# A minibinder against a MazG domain protein

The target is a MazG nucleotide pyrophosphohydrolase domain-containing protein from Erysipelothrix urinaevulpis.

Target sequence: MMNNTIEIIQSMREKFGWDQTDSIPFLIDALHEEVLELKESLNEFDQAFQDELADVLMYAISIAIDKGYDIEKIIYEKAKKVEKREY

Starting binder, the first reference: GLEEEFERHRQLRRQAYREESEDPDEYAAILRAFRRLRRQVAAAVAEAAAAGGPRGRREEARLIKLLGRTQRNIGKVSDRLREVREALAARQ

Folding the sequences together gives this model.
Amino acid sequence: MMNNTIEIIQSMREKFGWDQTDSIPFLIDALHEEVLELKESLNEFDQAFQDELADVLMYAISIAIDKGYDIEKIIYEKAKKVEKREY
Amino acid sequence: GLEEEFERHRQLRRQAYREESEDPDEYAAILRAFRRLRRQVAAAVAEAAAAGGPRGRREEARLIKLLGRTQRNIGKVSDRLREVREALAARQ
């Protein structure tokens, strides 16, 4: 499932050359903007919300891809830390 | 300035979304406005790059960020315009 998602994103990025042109700082700035767009979409039609959520996910995943992170591993390890957290 | 124009156009898009507008002429007008802005921002990037120096480099970076935001909004409005046109055609 995650590998298929990664392939979809990279295929799209490669079609437009974005995998070569987009730096990590650029991707973070784009992610930030899309999070703001997502927040505003709460008052809009459902497809608008879905589109903004997809944009947020694609930018966050693109950062992980370009960093060479194993996305499932970093999420698993962080989730384990949170489960042990004391409040 | 250019950032204020960008925000004005973005708010027109958001308003159309909040109202769930299916008016293709409304989206086409917003798309034209963003495309016009893209030309202005691209020209400003070139001027900042030509000016050089730390101030020119800072201005160029700022404008490149605005150019990217403008390009993303062009894509969003273009997609929505296509969807509205397809929905209208399907009702015929």

All structures and outcomes here are computed predictions, not laboratory measurements.

## Step 1: R18N, E20A and R80K

The binder's Arg18, in helix 1, grazes target Asn43 and Glu44, while its loop residue Glu20 and helix 3 residue Arg80 rest against target Phe45. For R18N, E20A and R80K together, predicted binding is far lower. No reliable pose emerges, so the responsible mutation cannot be identified.

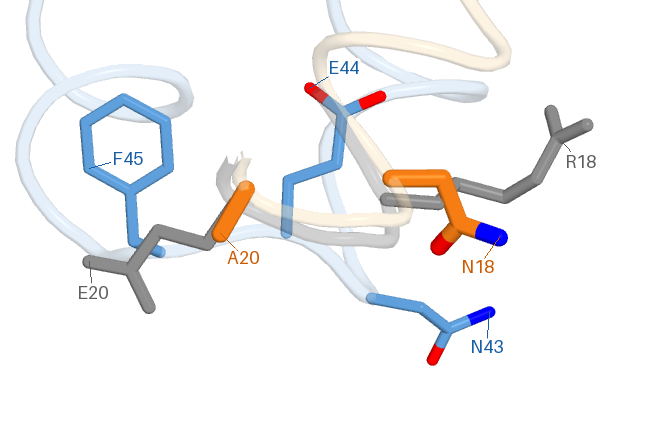
R18N and E20A near target Asn43, Glu44 and Phe45, with old side chains gray, new ones orange and target residues blue. Only one of the repeated predictions is pictured each time, with dashes for its possible hydrogen bonds; the discussion ignores those that don't recur across predictions.

## Step 2: R69Y

The binder's Arg69, in helix 3, forms a salt bridge with target Glu33. The predicted consequence of R69Y is weakened binding. Tyrosine lies against Glu33, but a bulky neutral ring is probably poor compensation for the lost charge pair.

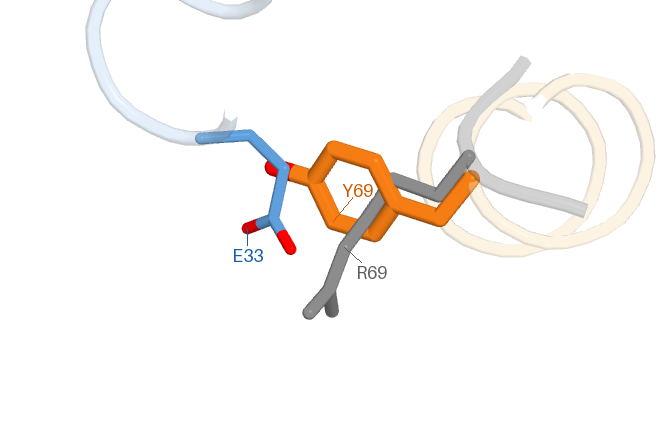
R69Y beside target Glu33.

## Step 3: K76N

From helix 3, the binder's Lys76 forms salt bridges with target Glu34, Glu37 and Glu52. Compared with the reference, K76N produces looser modelled binding. Asparagine only brushes Glu52, although binder Tyr17 gains contact with target Ala48. This acidic cluster seems to call for a long, positive side chain.

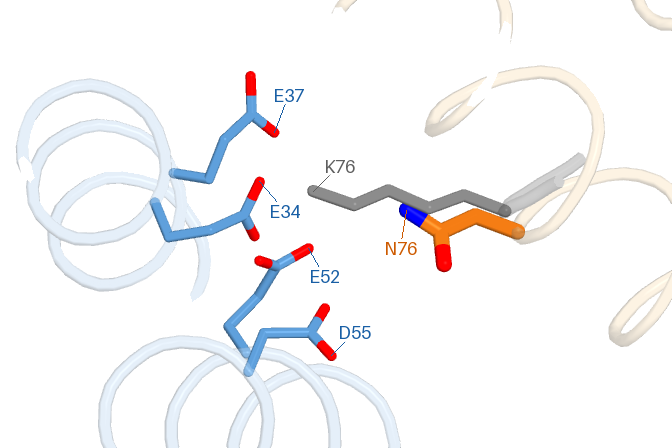
K76N with target Glu34, Glu37, Glu52 and Asp55.

## Step 4: R69M

This mutation replaces the binder arginine paired with target Glu33. Bearing R69M, the binder is expected to bind less strongly. Methionine keeps much of arginine's reach and touches Glu33, but length without a polar tip apparently offers a carboxylate little.

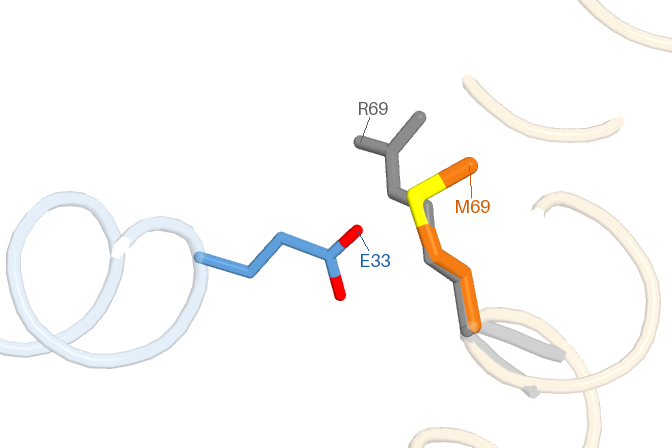
R69M beside target Glu33.

## Step 5: R14W, R69K and K76T

The binder's Arg14, in helix 1, hydrogen-bonds to the backbone of target Glu37 and pairs with Glu37, Glu40, Glu44 and Glu52. Binder Arg69 and Lys76 hold their own salt bridges. After R14W, R69K and K76T, predicted binding is greatly reduced. The complex cannot be modelled with confidence, plausibly because positions 14 and 76 both lose their charge.

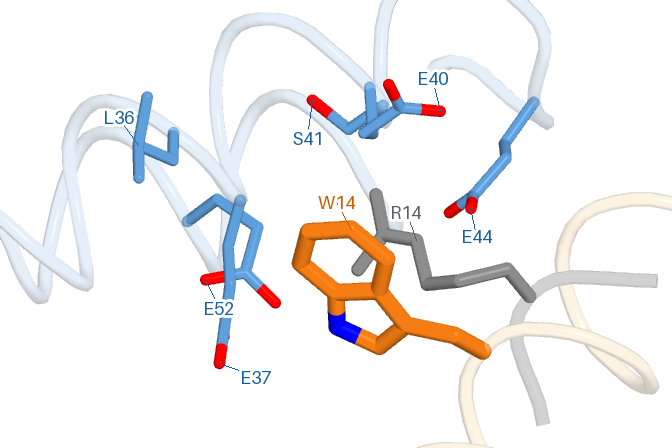
R14W among target Leu36, Glu37, Glu40, Ser41, Glu44 and Glu52.

## Step 6: R69H

Histidine now replaces binder Arg69, the partner of target Glu33. Placed in the reference, R69H shifts computed binding unfavorably. The ring touches Glu33 and hydrogen-bonds to it, yet a bond from this bulky, mostly neutral group seems not to match the salt bridge.

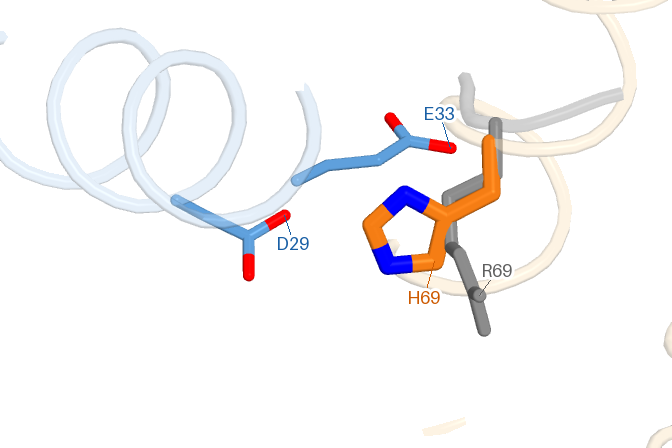
R69H with target Asp29 and Glu33.

## Step 7: Y17E

The binder's Tyr17, in helix 1, lies against Glu44 and Phe45 in a target loop. For Y17E, predicted binding is much lower. No dependable pose is found. The mutation removes an aromatic surface and brings negative charge toward Glu44, and either could explain the loss.

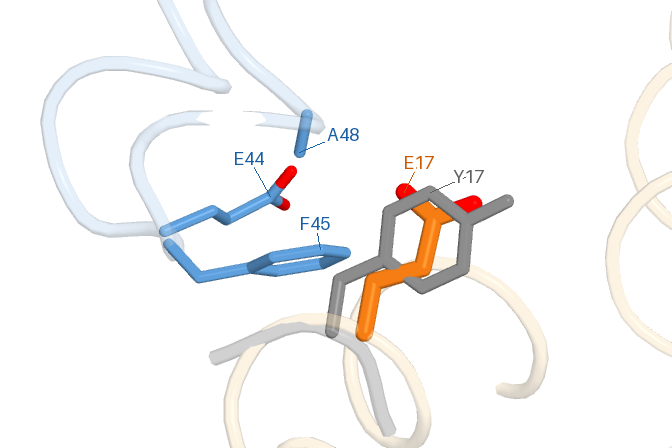
Y17E near target Glu44, Phe45 and Ala48.

## Step 8: R13M, R14E and E20L

Binder Arg13 pairs with target Glu37, Arg14 engages the glutamates around it, and Glu20 touches target Phe45. The expected consequence of R13M, R14E and E20L is severely weakened binding. The binder's placement becomes uncertain. Charge reversal at position 14 is a likely contributor, though it is not tested alone.

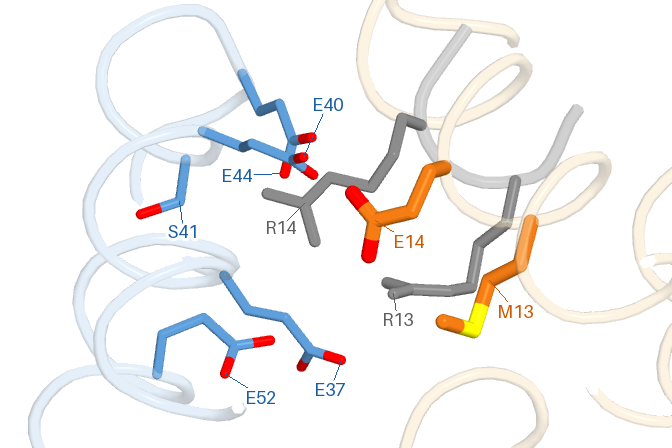
R14E and R13M with target Glu37, Glu40, Ser41, Glu44 and Glu52.

## Step 9: N73Q

The binder's Asn73, in helix 3, has no persistent contact with the target. Compared with the reference, N73Q produces tighter predicted binding and becomes the new reference.

Gln73 hydrogen-bonds to target Glu37, probably because an extra methylene brings its amide within reach. Binder Lys76 trades Glu37 for target Asp55, and binder Tyr17 adds contact with target Ala48, so the benefit may extend beyond the new bond.

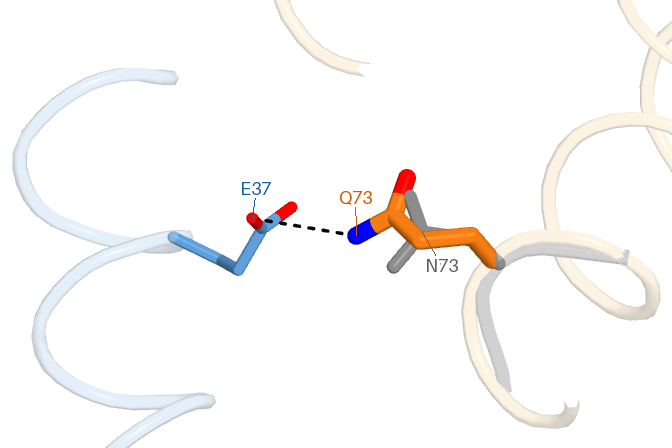
N73Q beside target Glu37.

## Step 10: R18I

The binder's Arg18 only skims target Asn43 and Glu44. Bearing R18I, the binder is predicted to bind about as strongly, and the reference stays. Isoleucine makes the same glancing contacts, suggesting a peripheral position, although binder Arg14 loses its bonds to target Glu37.

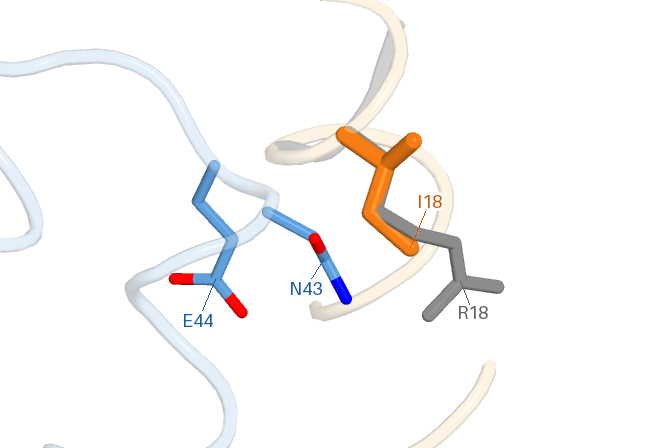
R18I near target Asn43 and Glu44.

## Step 11: R10M

In helix 1, the binder's Arg10 forms salt bridges with target Glu37 and Glu40. After R10M, modelled binding is sharply reduced.

Methionine finds no lasting contact, and binder Arg14 also lets go of Glu37 and Glu40. New bridges from binder Arg13 to target Glu44 and from Lys76 to Glu37 do not compensate. Arg10 may therefore organize its neighbors as well as supply charge.

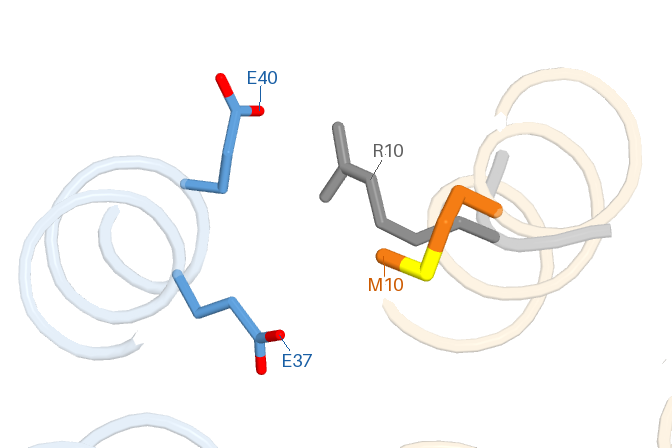
R10M with target Glu37 and Glu40.

## Step 12: R14K, Y17P and R69D

Binder Arg14 pairs with target Glu37, Glu40 and Glu44, Tyr17 covers target Glu44, Phe45 and Ala48, and Arg69 pairs with target Glu33. Placed in the reference, R14K, Y17P and R69D shift predicted binding very unfavorably. No trustworthy pose results. Proline could disrupt helix 1 and aspartate could repel Glu33, so little can be concluded about lysine at 14.

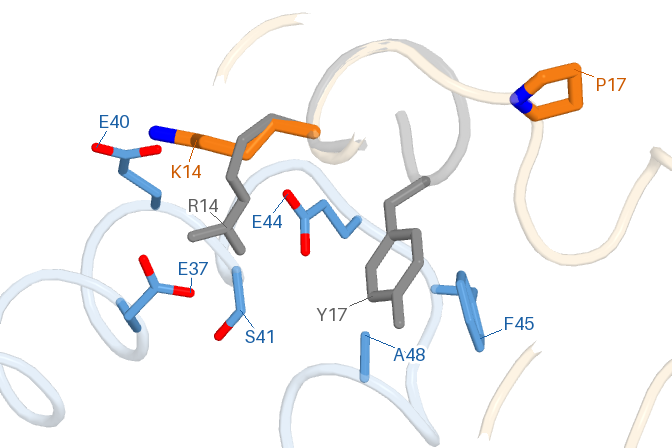
R14K and Y17P, laid onto the earlier design's pose, with target Glu37, Glu40, Glu44 and Phe45.

## Step 13: E20D

The binder's Glu20 leans on target Phe45 from a loop. For E20D, computed binding is roughly steady, and the reference is kept. Aspartate preserves the contact, which apparently does not depend on glutamate's full length.

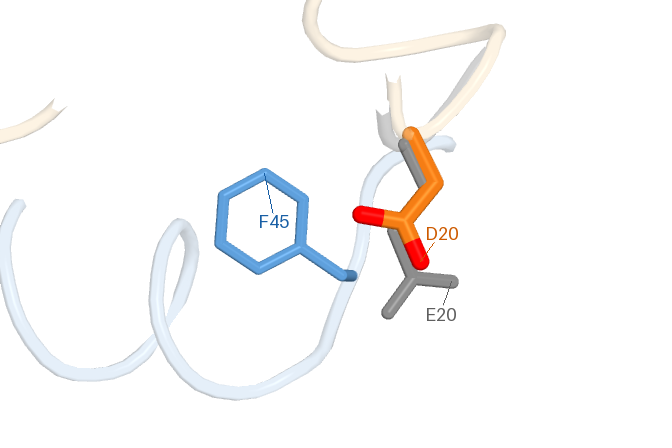
E20D beside target Phe45.

## Step 14: Y17L, E20L and K76R

Binder Tyr17 and Glu20 both meet target Phe45, while Lys76 bridges to target Glu34, Glu52 and Asp55. The predicted consequence of Y17L, E20L and K76R is greatly weakened binding. The docking is unresolved. Losing the aromatic ring or crowding the lysine site could matter, but the effects cannot be separated.

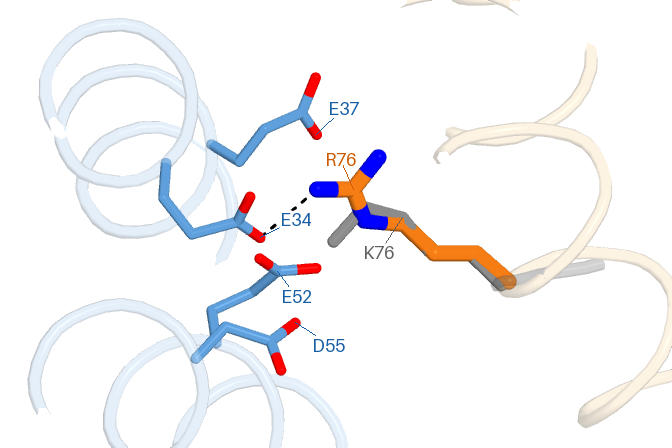
K76R with target Glu34, Glu37, Glu52 and Asp55.

## Step 15: R13M, E20D and K65R

Binder Arg13 pairs with target Glu37, Glu20 touches target Phe45, and Lys65, in helix 3, rests against target Asp29. Compared with the reference, R13M, E20D and K65R produce far looser modelled binding.

Asp20 keeps its contact, but Met13 disengages and Arg65 hardly reaches Asp29. Binder Arg14 also sits less closely against target Glu40, and Tyr17 leaves Ala48. Because E20D alone is neutral, suspicion falls on R13M, K65R or both.

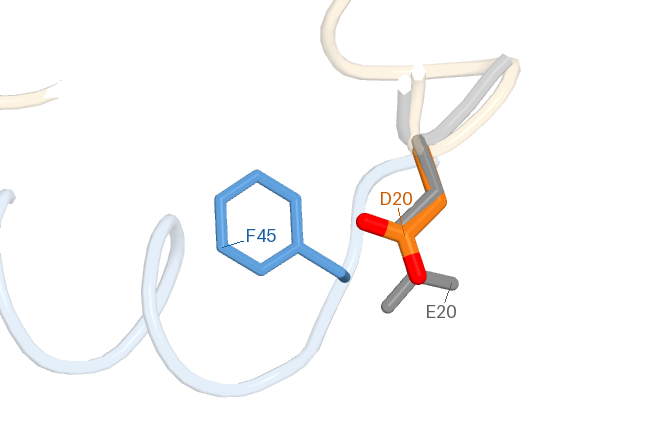
E20D beside target Phe45.

## Step 16: R69K, K76Y and R80I

Along helix 3, binder Arg69 pairs with target Glu33, Lys76 sits among target carboxylates, and Arg80 lies against target Phe45. Bearing R69K, K76Y and R80I, the binder is expected to bind far less strongly. It adopts no convincing pose. Removing the charge at 76 is a plausible cause, consistent with K76N, though the other mutations may contribute.

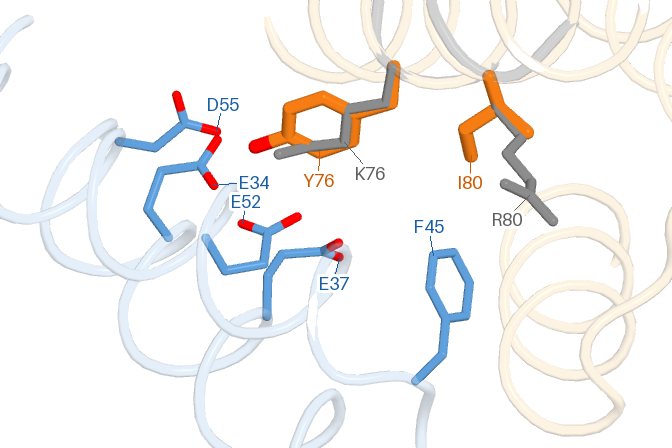
K76Y and R80I, laid onto the earlier design's pose, with target Glu34, Glu37, Phe45, Glu52 and Asp55.

## Step 17: E20Y, R69V and R72K

Binder Glu20 touches target Phe45, Arg69 and Arg72 both pair with target Glu33, and Arg72 also contacts target Ala30. After E20Y, R69V and R72K, predicted binding is reduced.

Tyr20 spreads over Glu44 and Phe45, but Val69 scarcely meets Glu33 and Lys72 turns to Glu34. Binder Arg14 also loses its hydrogen bond to the backbone of Glu37. Leaving Glu33 without a polar partner may outweigh the added aromatic contact.

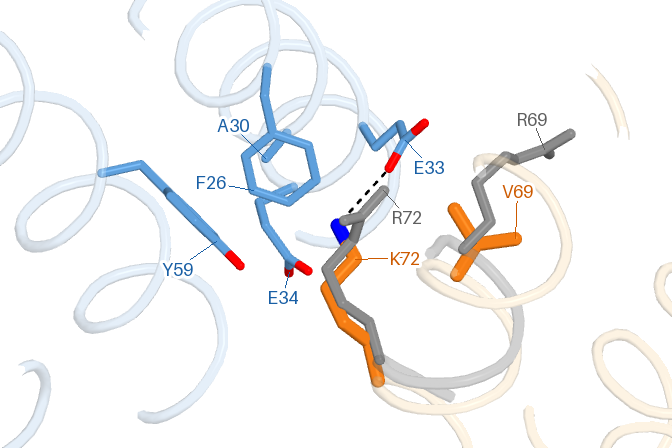
R72K and R69V with target Phe26, Ala30, Glu33, Glu34 and Tyr59.

## Step 18: E20A, G68A and R69S

Binder Glu20 rests on target Phe45, Gly68 in helix 3 makes no regular contact, and Arg69 pairs with target Glu33. Placed in the reference, E20A, G68A and R69S shift predicted binding favorably, and all are carried forward.

Ala20 largely withdraws from Phe45, Ala68 meets target Phe26, and Ser69 hydrogen-bonds to Glu33, which keeps its bridge to binder Arg72. Binder Lys65 gains a salt bridge with target Asp29. Alanine may add nonpolar contact and steady the helix, while compact serine may satisfy Glu33 without crowding it. No mutation can be credited individually.

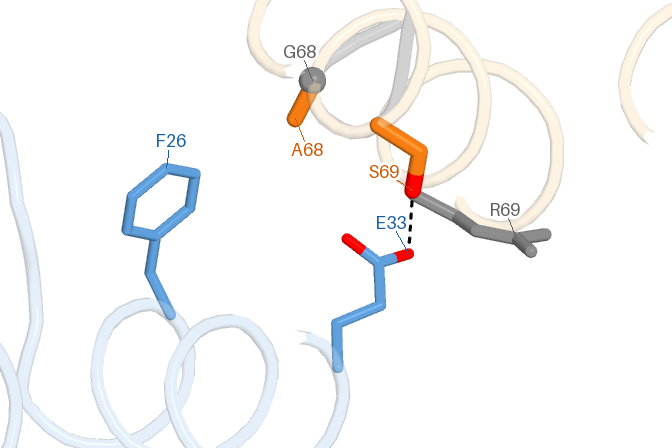
R69S and G68A with target Phe26 and Glu33.

## The resulting design

The best design carries E20A, G68A, R69S and N73Q. Its predicted binding is far better than that of the starting binder, and its interface is modelled with confidence.

Final sequence: GLEEEFERHRQLRRQAYREASEDPDEYAAILRAFRRLRRQVAAAVAEAAAAGGPRGRREEARLIKLLASTQRQIGKVSDRLREVREALAARQ

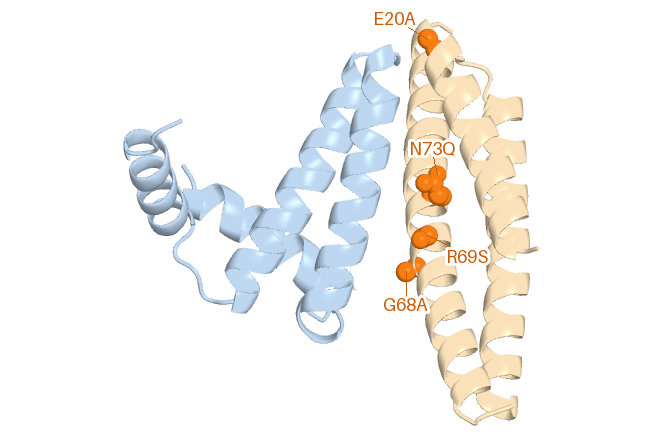
The whole final complex, with the target pale blue, the binder pale orange and side chains that differ from the start as orange spheres.

## What this target wants from a binder

The predictions favor positive side chains facing the target's acidic helices. On binder helix 1, Arg10, Arg13 and Arg14 converge on target Glu37, with Arg10 and Arg14 also reaching Glu40. On helix 3, Lys65, Arg72 and Lys76 meet target Asp29, Glu33 and the Glu34, Glu52 and Asp55 cluster, respectively. Single mutations support the charges at 10 and 76 most directly.

Between these charges, the models favor glutamine at binder position 73 to reach target Glu37. Position 69 suits arginine or, alongside Ala68 and Ala20, a small hydrogen-bonding serine. The target's aromatic residues are met by binder Ala68 at Phe26, and by Tyr17 and the long side chain of Arg80 at Phe45. Binder positions 18 and 20 appear more tolerant.

The predictions argue against neutralizing binder positions 10 or 76, replacing Tyr17 with an acid, or putting bulky neutral residues at 69. Every variant that alters Arg13 or Arg14 also fares badly, though always with other mutations present.